# Mutating a helical minibinder against a HicB-like antitoxin

The starting design was a 91-residue minibinder that sat with its second and third helices against a HicB-like antitoxin domain-containing protein from Gammaproteobacteria.

Target: MFEYALEIHKEPGSFWLSCAEIPEMHAAGETLDEALDSALDSIETALSIYVDDRRAIPTGGGKRAAGHAVLRLPALTAAKIALWNTLLESGVSKAELARRLDVNRPQVDRLVDFLHHSKIENVERALQQLGRRISLSVEKMEAA

Starting binder: QKQIERIKKLIKAAKKFLKDYDSELAKKLNVTLEPLEEAFDEYEERKKDDDDDDKRLKRLMKYLENLIKFFARFFKDDELEEAMKEFLKEQ

This is the structural model for those sequences.
């Protein structure tokens, strides 16, 4: 499960959020809800830097309770993180993956580009070429 | 070329401005500004006619834009605000 614990920081008239695992994320707002919405937008920009620098993306999973909020990633974003980390672990180049998929290199670049909206089935096919399968579960949301 | 030099000047001005502040927010901004400055230095030194470099620059510019908007929310300095507004308008 891909989620990050966010520290909540209060300032006069505003909030900002920090993520220890992804320090490149900057999120703020006049209310906590606005700051959390900002974090969803900011995290993808921050993660794109990891791909450009060829760094593994921390997968979260550190549980935080007191004084933290939780950023749950969209399913597509989580799939792209898994694809990128799998490419790094396997040592398969983007060019080799493109050959396996019978597509050109820019199409593979887009699959690990967090600023590009890819179709989830294309990310799934890329993972399958690397010996990975997506498994999904749907959980009931807790009432307030 | 001139745009990259202006960006590096803006980053250095922001770092200098933040040195006199001792808040957790200022410390966070300083920690993230140094790698960003290095990234633009490396891009300028390695400058090759490469499509990957152009797309990387575009992503760095987007990250810088987001950082500047975050910065502007919390700091009020006339000189720095003018530089940030000028940068954002040219984007």
């Amino acid at each position: 499960m891909f989620e990050y614990a966010l520290e909540i920081h209060k300032e006069p008239g505003s909030f900002w959020l920090s993520c220890a695992e992804i320090p490149e994320m900057h999120a703020a707002g006049e209310t906590l809800d606005e700051a959390l919405d900002s974090a969803l937008d900011s995290i993808e920009t921050a993660l794109s830097i990891y791909v450009d620098d060829r760094r593994a993306i921390p997968t979260g999973g550190g549980k935080r309770a007191a004084g933290h909020a939780v950023l749950r990633l969209p399913a597509l974003t989580a799939a792209k993180i898994a694809l990128w980390n799998t490419l790094l672990e396997s040592g398969v180049s983007k060019a080799e993956l493109a050959r396996r998929l019978d597509v050109n290199r820019p199409q593979v670049d887009r699959l690990v580009d967090f600023l590009h909206h890819s179709k989830i089935e294309n990310v799934e096919r890329a993972l399958q070429q690397l010996g990975r399968r997506i498994s999904l579960s749907v959980e009931k949301m807790e009432a307030a | 070329q001139k745009q990259i030099e202006r960006i590096k000047k803006l980053i250095k001005a922001a770092k200098k401005f933040l040195k006199d502040y001792d808040s957790e927010l200022a410390k966070k901004l300083n920690v993230t500004l140094e790698p960003l400055e290095e990234a633009f230095d490396e891009y300028e030194e390695r400058k090759k006619d490469d499509d990957d470099d152009d797309k990387r620059l575009k992503r760095l510019m987007k990250y810088l834009e987001n950082l500047i908007k975050f910065f502007a929310r919390f700091f009020k300095d006339d000189e720095l605000e003018e530089a940030m507004k000028e940068f954002l308008k040219e984007q």

Binder helix 2 lay against the target's strand residue W16 and the loop around H26. Helix 3 ran from the target's acidic D52, D53 and D113, past helical T45 and I49, to that same loop and strand.

All structures and binding effects here were computed, not measured. Each variant was built on, and compared with, the best design so far, which I call the baseline. Mutations always refer to the binder.

## Helix 3 along the target's helix

For L60Y, the model expected binding to fall. The binder's L60 had only grazed the target's I49, whereas tyrosine packed against it and hydrogen-bonded to the target's D53. Those added contacts don't explain the loss, and the starting design remained the baseline.

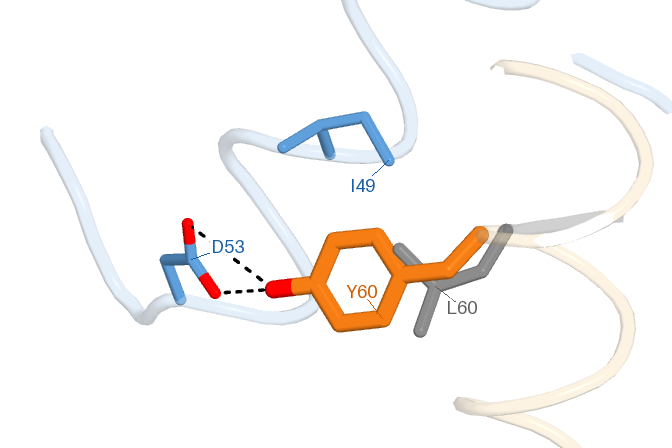
L60Y beside the target's I49 and D53, with the old side chain in gray, the new one in orange and target residues in blue. In every panel, a dashed line is a polar contact in that particular model; the discussion ignores those that don't recur across predictions.

The N66Q variant seemed, in the prediction, to bind more strongly than the baseline. Asparagine had hydrogen-bonded to the target's T45, and glutamine kept that bond while also packing against the threonine. The extra methylene plausibly let the same amide sit more snugly on the target's helix.

Nearby, the binder's R59 picked up the target's S48, and its K62 reached L115. Binder R56 lost its salt bridge to the target's D53, and binder Y63 came off I49. N66Q was carried forward.

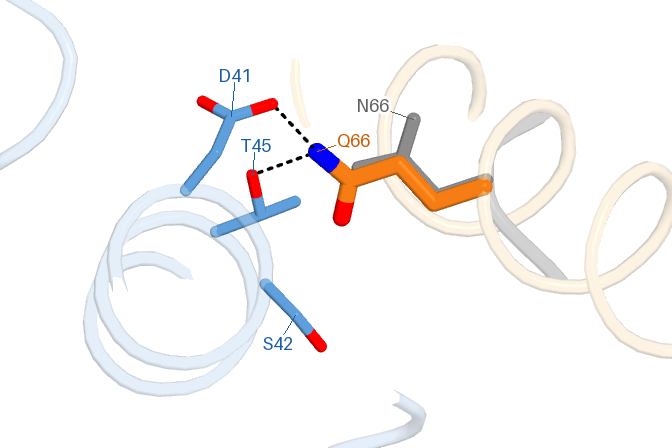
N66Q with the target's D41, S42 and T45.

With P35Q and Y63F together, predicted affinity improved. The binder's Y63 had hydrogen-bonded to the target's H26 and E24 backbone. Phenylalanine gave up both bonds and the packing on H26, but stayed against the target's E24 and T45 and regained I49. That suggests the hydroxyl was dispensable.

In helix 2, P35 had made no lasting contact, and glutamine only brushed the target's E24. Removing a proline may have steadied the helix, but neither mutation was tested alone, so I can't divide the credit. Both joined the baseline.

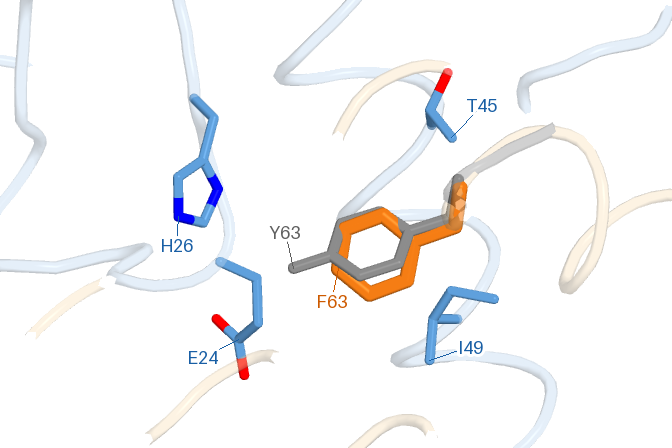
Y63F among the target's E24, H26, T45 and I49.

## The side chains around the target's W16 and H26

For F74I, the model expected binding to fall sharply. Near the end of helix 3, phenylalanine had covered the target's E11, W16 and A28, while isoleucine touched only W16. The binder's K28 also lost its packing on the target's W16 and H26 and its bond to the M25 backbone. A shorter, branched side chain probably could not fill in for the flat ring, and the baseline kept F74.

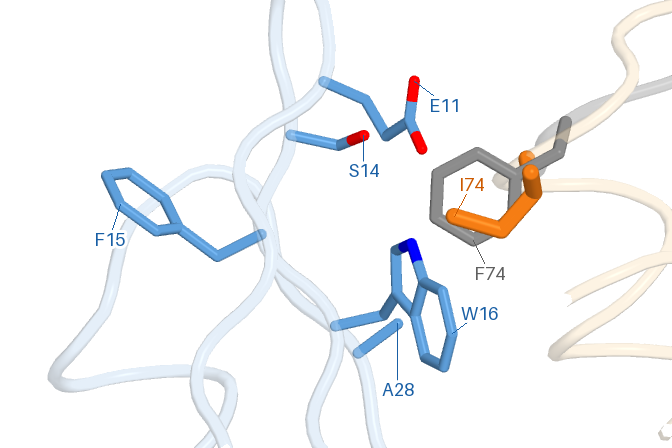
F74I with the target's E11, S14, F15, W16 and A28.

The L25A, F70A and F74V variant appeared to bind far less strongly in the model. The binder's F70 had spanned the target's W16, H26, A27 and A28, but alanine scarcely reached A28. V74 lay on the target's S14, A28 and G29, away from W16, while A25 touched H9 and W16.

The pose shifted, bringing the binder's L18 and Y21 onto W16 and costing its K28 both backbone bonds. Shrinking three hydrophobic side chains at once may have left this patch underfilled, though no single mutation can be blamed. None was kept.

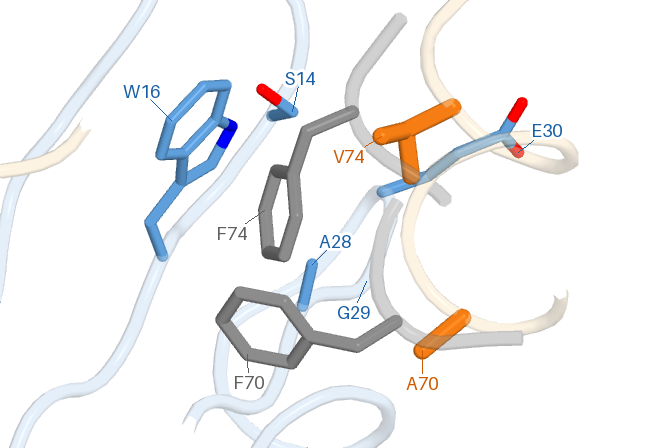
F74V and F70A near the target's S14, W16, A28, G29 and E30, with the old binder laid onto the new pose.

With F70W, predicted affinity was badly compromised. Tryptophan touched the same target residues as phenylalanine and added a hydrogen bond to the A27 backbone, although the binder's K28 lost its packing on H26. The contacts don't readily explain so large a drop. The bulkier ring may have crowded the loop, and it was not adopted.

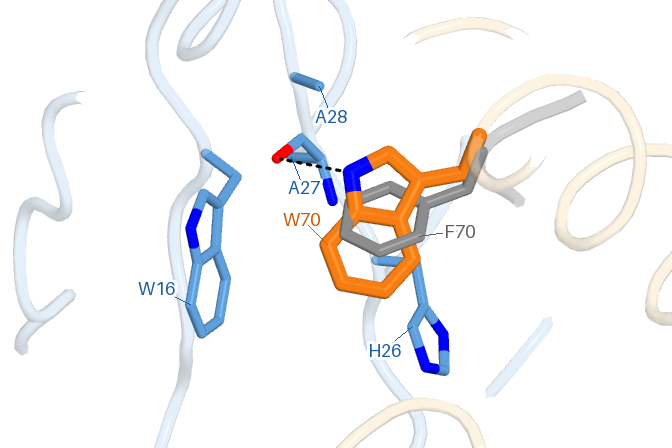
F70W against the target's W16, H26, A27 and A28.

For D41N, F63W and F70S together, the model expected binding to rise. Binder position 41, in helix 2, made no steady contact as either residue. W63 kept the packing on the target's E24 and I49, let go of T45, and restored a hydrogen bond to the E24 backbone, something an indole can offer and a phenyl ring cannot.

S70 gave up phenylalanine's packing on the target's W16 and H26, but stayed against A27 and A28 and hydrogen-bonded to the H26 backbone. A small hydroxyl suits a loop with exposed backbone groups, and alanine had lacked that option.

Elsewhere, binder T32 gained a hydrogen bond to the target's H26, binder R56 a salt bridge to D52, and binder Q66 packing on S42. The gain belongs to the three mutations as a set, and all entered the baseline. In this design, the binder's F74 no longer made steady contact with the target.

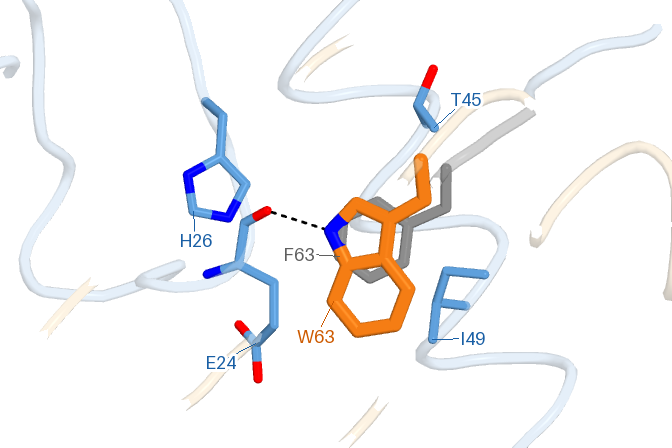
F63W with the target's E24, H26, T45 and I49.

## The acidic patch and the two ends of helix 3

The R59W variant seemed to bind far less strongly than the baseline, and the model could not place it with confidence. The binder's R59 had formed salt bridges with the target's D52 and D113 while packing on S48, D52 and L115. Tryptophan cannot supply that positive charge, which is the likely problem, though there were no trustworthy new contacts to inspect. R59 stayed.

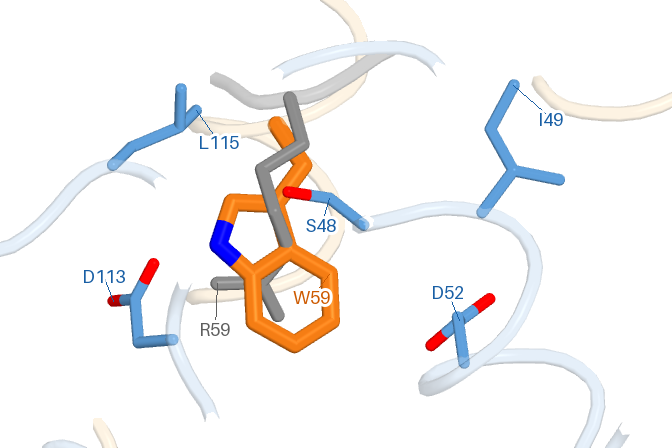
R59W with the target's S48, I49, D52, D113 and L115.

With R56I and F74I, predicted affinity was severely compromised, and again no reliable pose emerged. The binder's R56 had paired with the target's D52 and D53, which isoleucine cannot do. F74 had no steady contact to lose, but F74I had already hurt an earlier baseline, so either mutation could have contributed. Both were dropped.

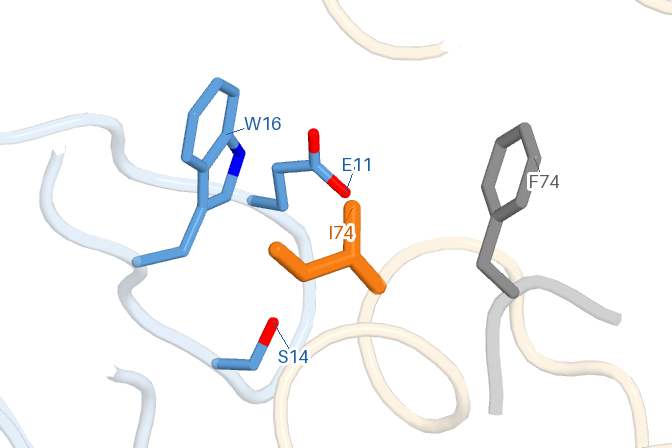
F74I near the target's E11, S14 and W16, with the variant laid onto the earlier design's pose.

For K12A with F74I, the model expected binding to fall steeply. Binder position 12, in helix 1, stayed clear of the target before and after. I74 actually gained packing on the target's W16, so the contacts don't account for the result. The recurring F74I was a natural suspect, but it was not isolated here. The baseline stood.

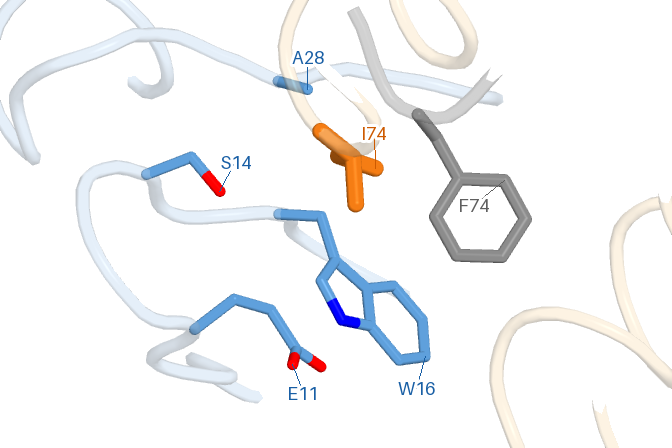
F74I with the target's E11, S14, W16 and A28, with the old binder laid onto the new pose.

The R56K and Q66W variant was predicted to bind much less strongly, with no dependable pose. Lysine kept the charge at binder position 56, but lacks the broad guanidinium group that had bridged to the target's D52 and D53. Tryptophan replaced a glutamine that had hydrogen-bonded to the target's D41 and T45 and packed on S42 and T45. A large ring might fit that polar site poorly, but the two effects can't be separated. Neither mutation was retained.

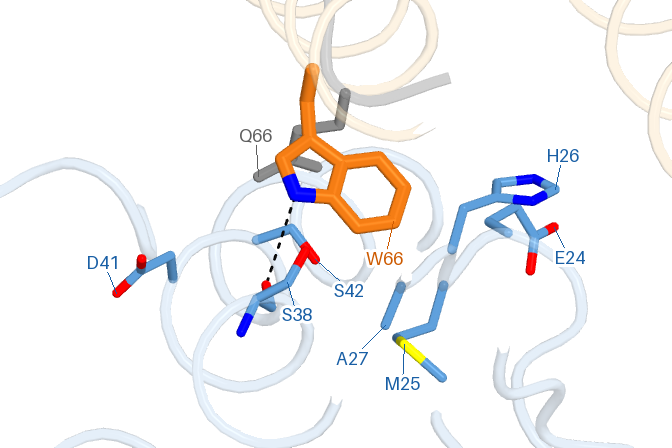
Q66W with the target's E24, M25, H26, A27, S38, D41 and S42.

## Helix 1

With K16E, predicted affinity was essentially unaltered. Neither lysine nor glutamate made steady contact with the target, which probably explains why reversing the charge mattered so little. The baseline kept K16.

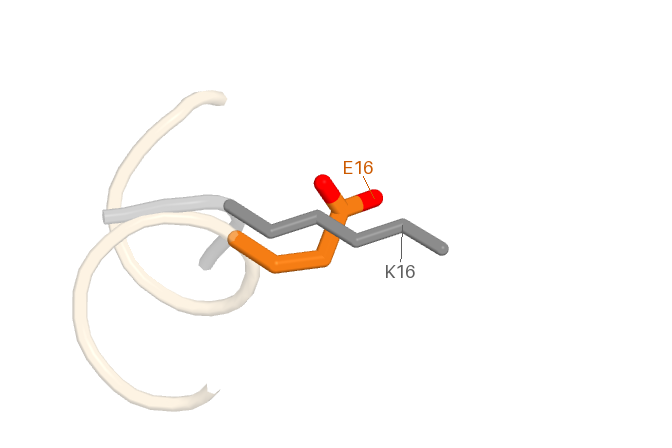
K16E, with no target residue close enough to be drawn.

## Helices 2 and 3 at the target's loop and strand

For L29Q, L67I and F74I, the model expected binding to fall a long way. Binder position 29 only skimmed the target's H26 as either residue, and I67 packed on H26 as leucine had. I74 gained contact with the target's W16 and A28.

Nothing in those contacts explains the loss. The mutations might have disturbed packing between the binder's own helices, but that is a guess. The baseline was unchanged.

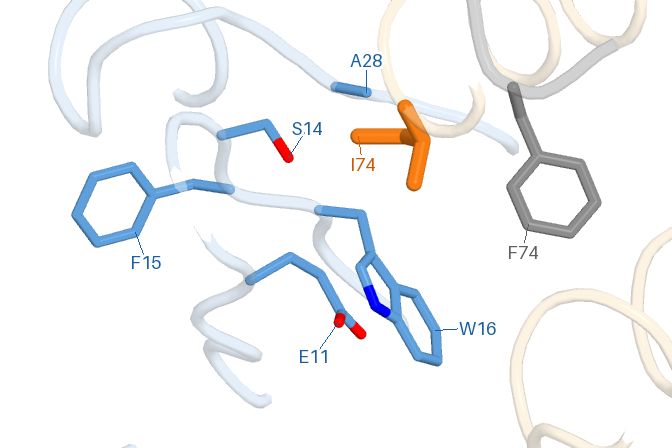
F74I near the target's E11, S14, F15, W16 and A28, with the old binder laid onto the new pose.

The K28L and T32S variant appeared, in the model, to bind far less strongly. The binder's K28 had done two jobs, packing on the target's W16 and H26 while hydrogen-bonding to the backbone of P23 and M25. Leucine retained only the W16 contact. S32 preserved threonine's hydrogen bond and packing with the target's H26. The pair was not carried forward.

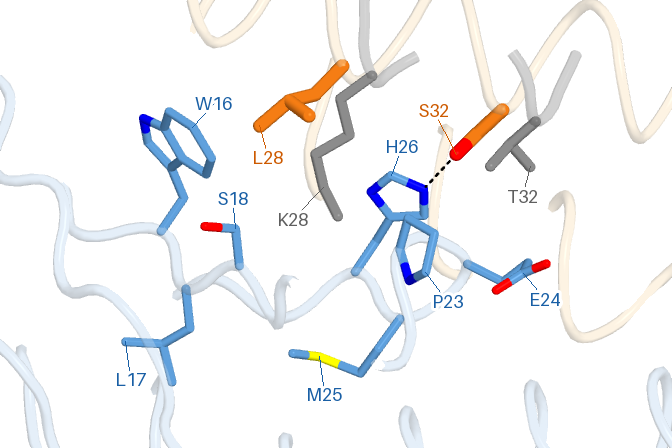
K28L and T32S with the target's W16, L17, S18 and P23 through H26.

With K28L alone, predicted affinity was compromised, though less severely. Leucine again touched only the target's W16, and the loss of lysine's backbone bonds and H26 packing probably accounts for the drop. The comparison suggests that T32S had added a cost in the double mutant, even though its contacts looked intact. K28 stayed.

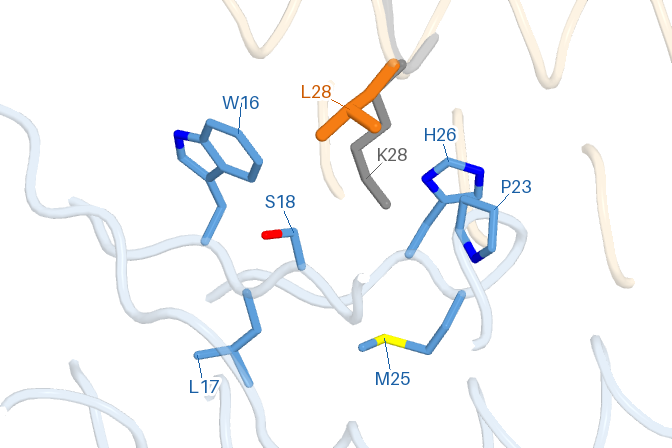
K28L with the target's W16, L17, S18, P23, M25 and H26.

For L25A with K55G, the model expected binding to fall heavily. Binder A25 still touched the target's W16, with much less side chain than leucine. G55 removed a like-charge approach to the target's R110, but glycine tends to destabilize a helix.

Meanwhile, the binder's K28 left the target's H26 and the P23 and M25 backbone for a salt bridge with E7. Binder T32 bonded to the P23 backbone, and binder R73 packed on the target's A28. That rearrangement may have been a poor trade, whichever mutation caused it, and neither was kept.

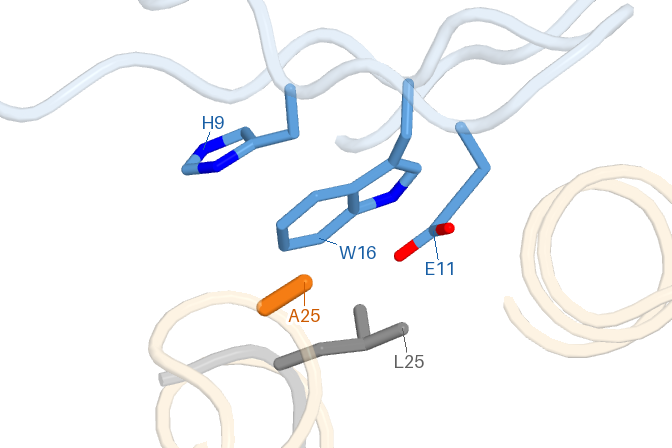
L25A with the target's H9, E11 and W16.

## What this target wants from a binder

The best design carried P35Q, D41N, Y63W, N66Q and F70S. It had a confidently modelled interface and was predicted to bind far better than the start.

Final binder: QKQIERIKKLIKAAKKFLKDYDSELAKKLNVTLEQLEEAFNEYEERKKDDDDDDKRLKRLMKWLEQLIKSFARFFKDDELEEAMKEFLKEQ

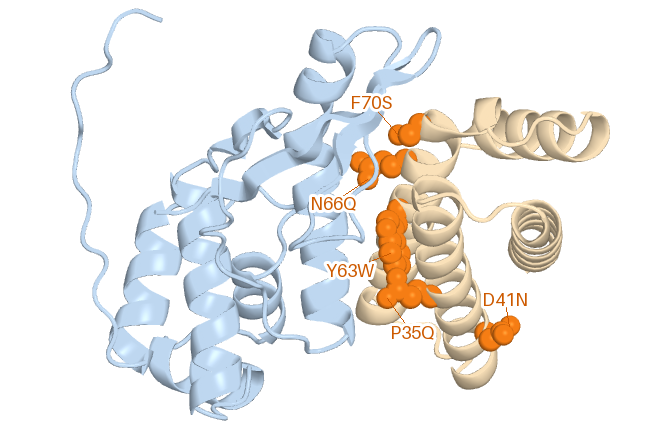
The final complex, with the target in pale blue, the binder in pale orange and side chains that differ from the start as orange spheres.

The predictions favored a positive charge facing the target's D52, D53 and D113, supplied by binder R59 and probably R56. Along the target's helix, they favored glutamine at binder position 66 for D41, S42 and T45, and an aromatic ring at 63 against I49 and the loop's E24.

At the target's H26 loop, they favored side chains that bond to the backbone: binder K28 and, as part of a combined change, W63 and S70. Binder T32 and L67 also lay against H26, while L25 and F71 covered the target's W16.

The predictions argued against tyrosine at binder position 60, tryptophan at 59 or 70, and leucine at 28. They also favored leaving F74 alone, since every variant that replaced it fared much worse, even when it had no steady target contact. Added contacts alone were a poor guide to predicted binding.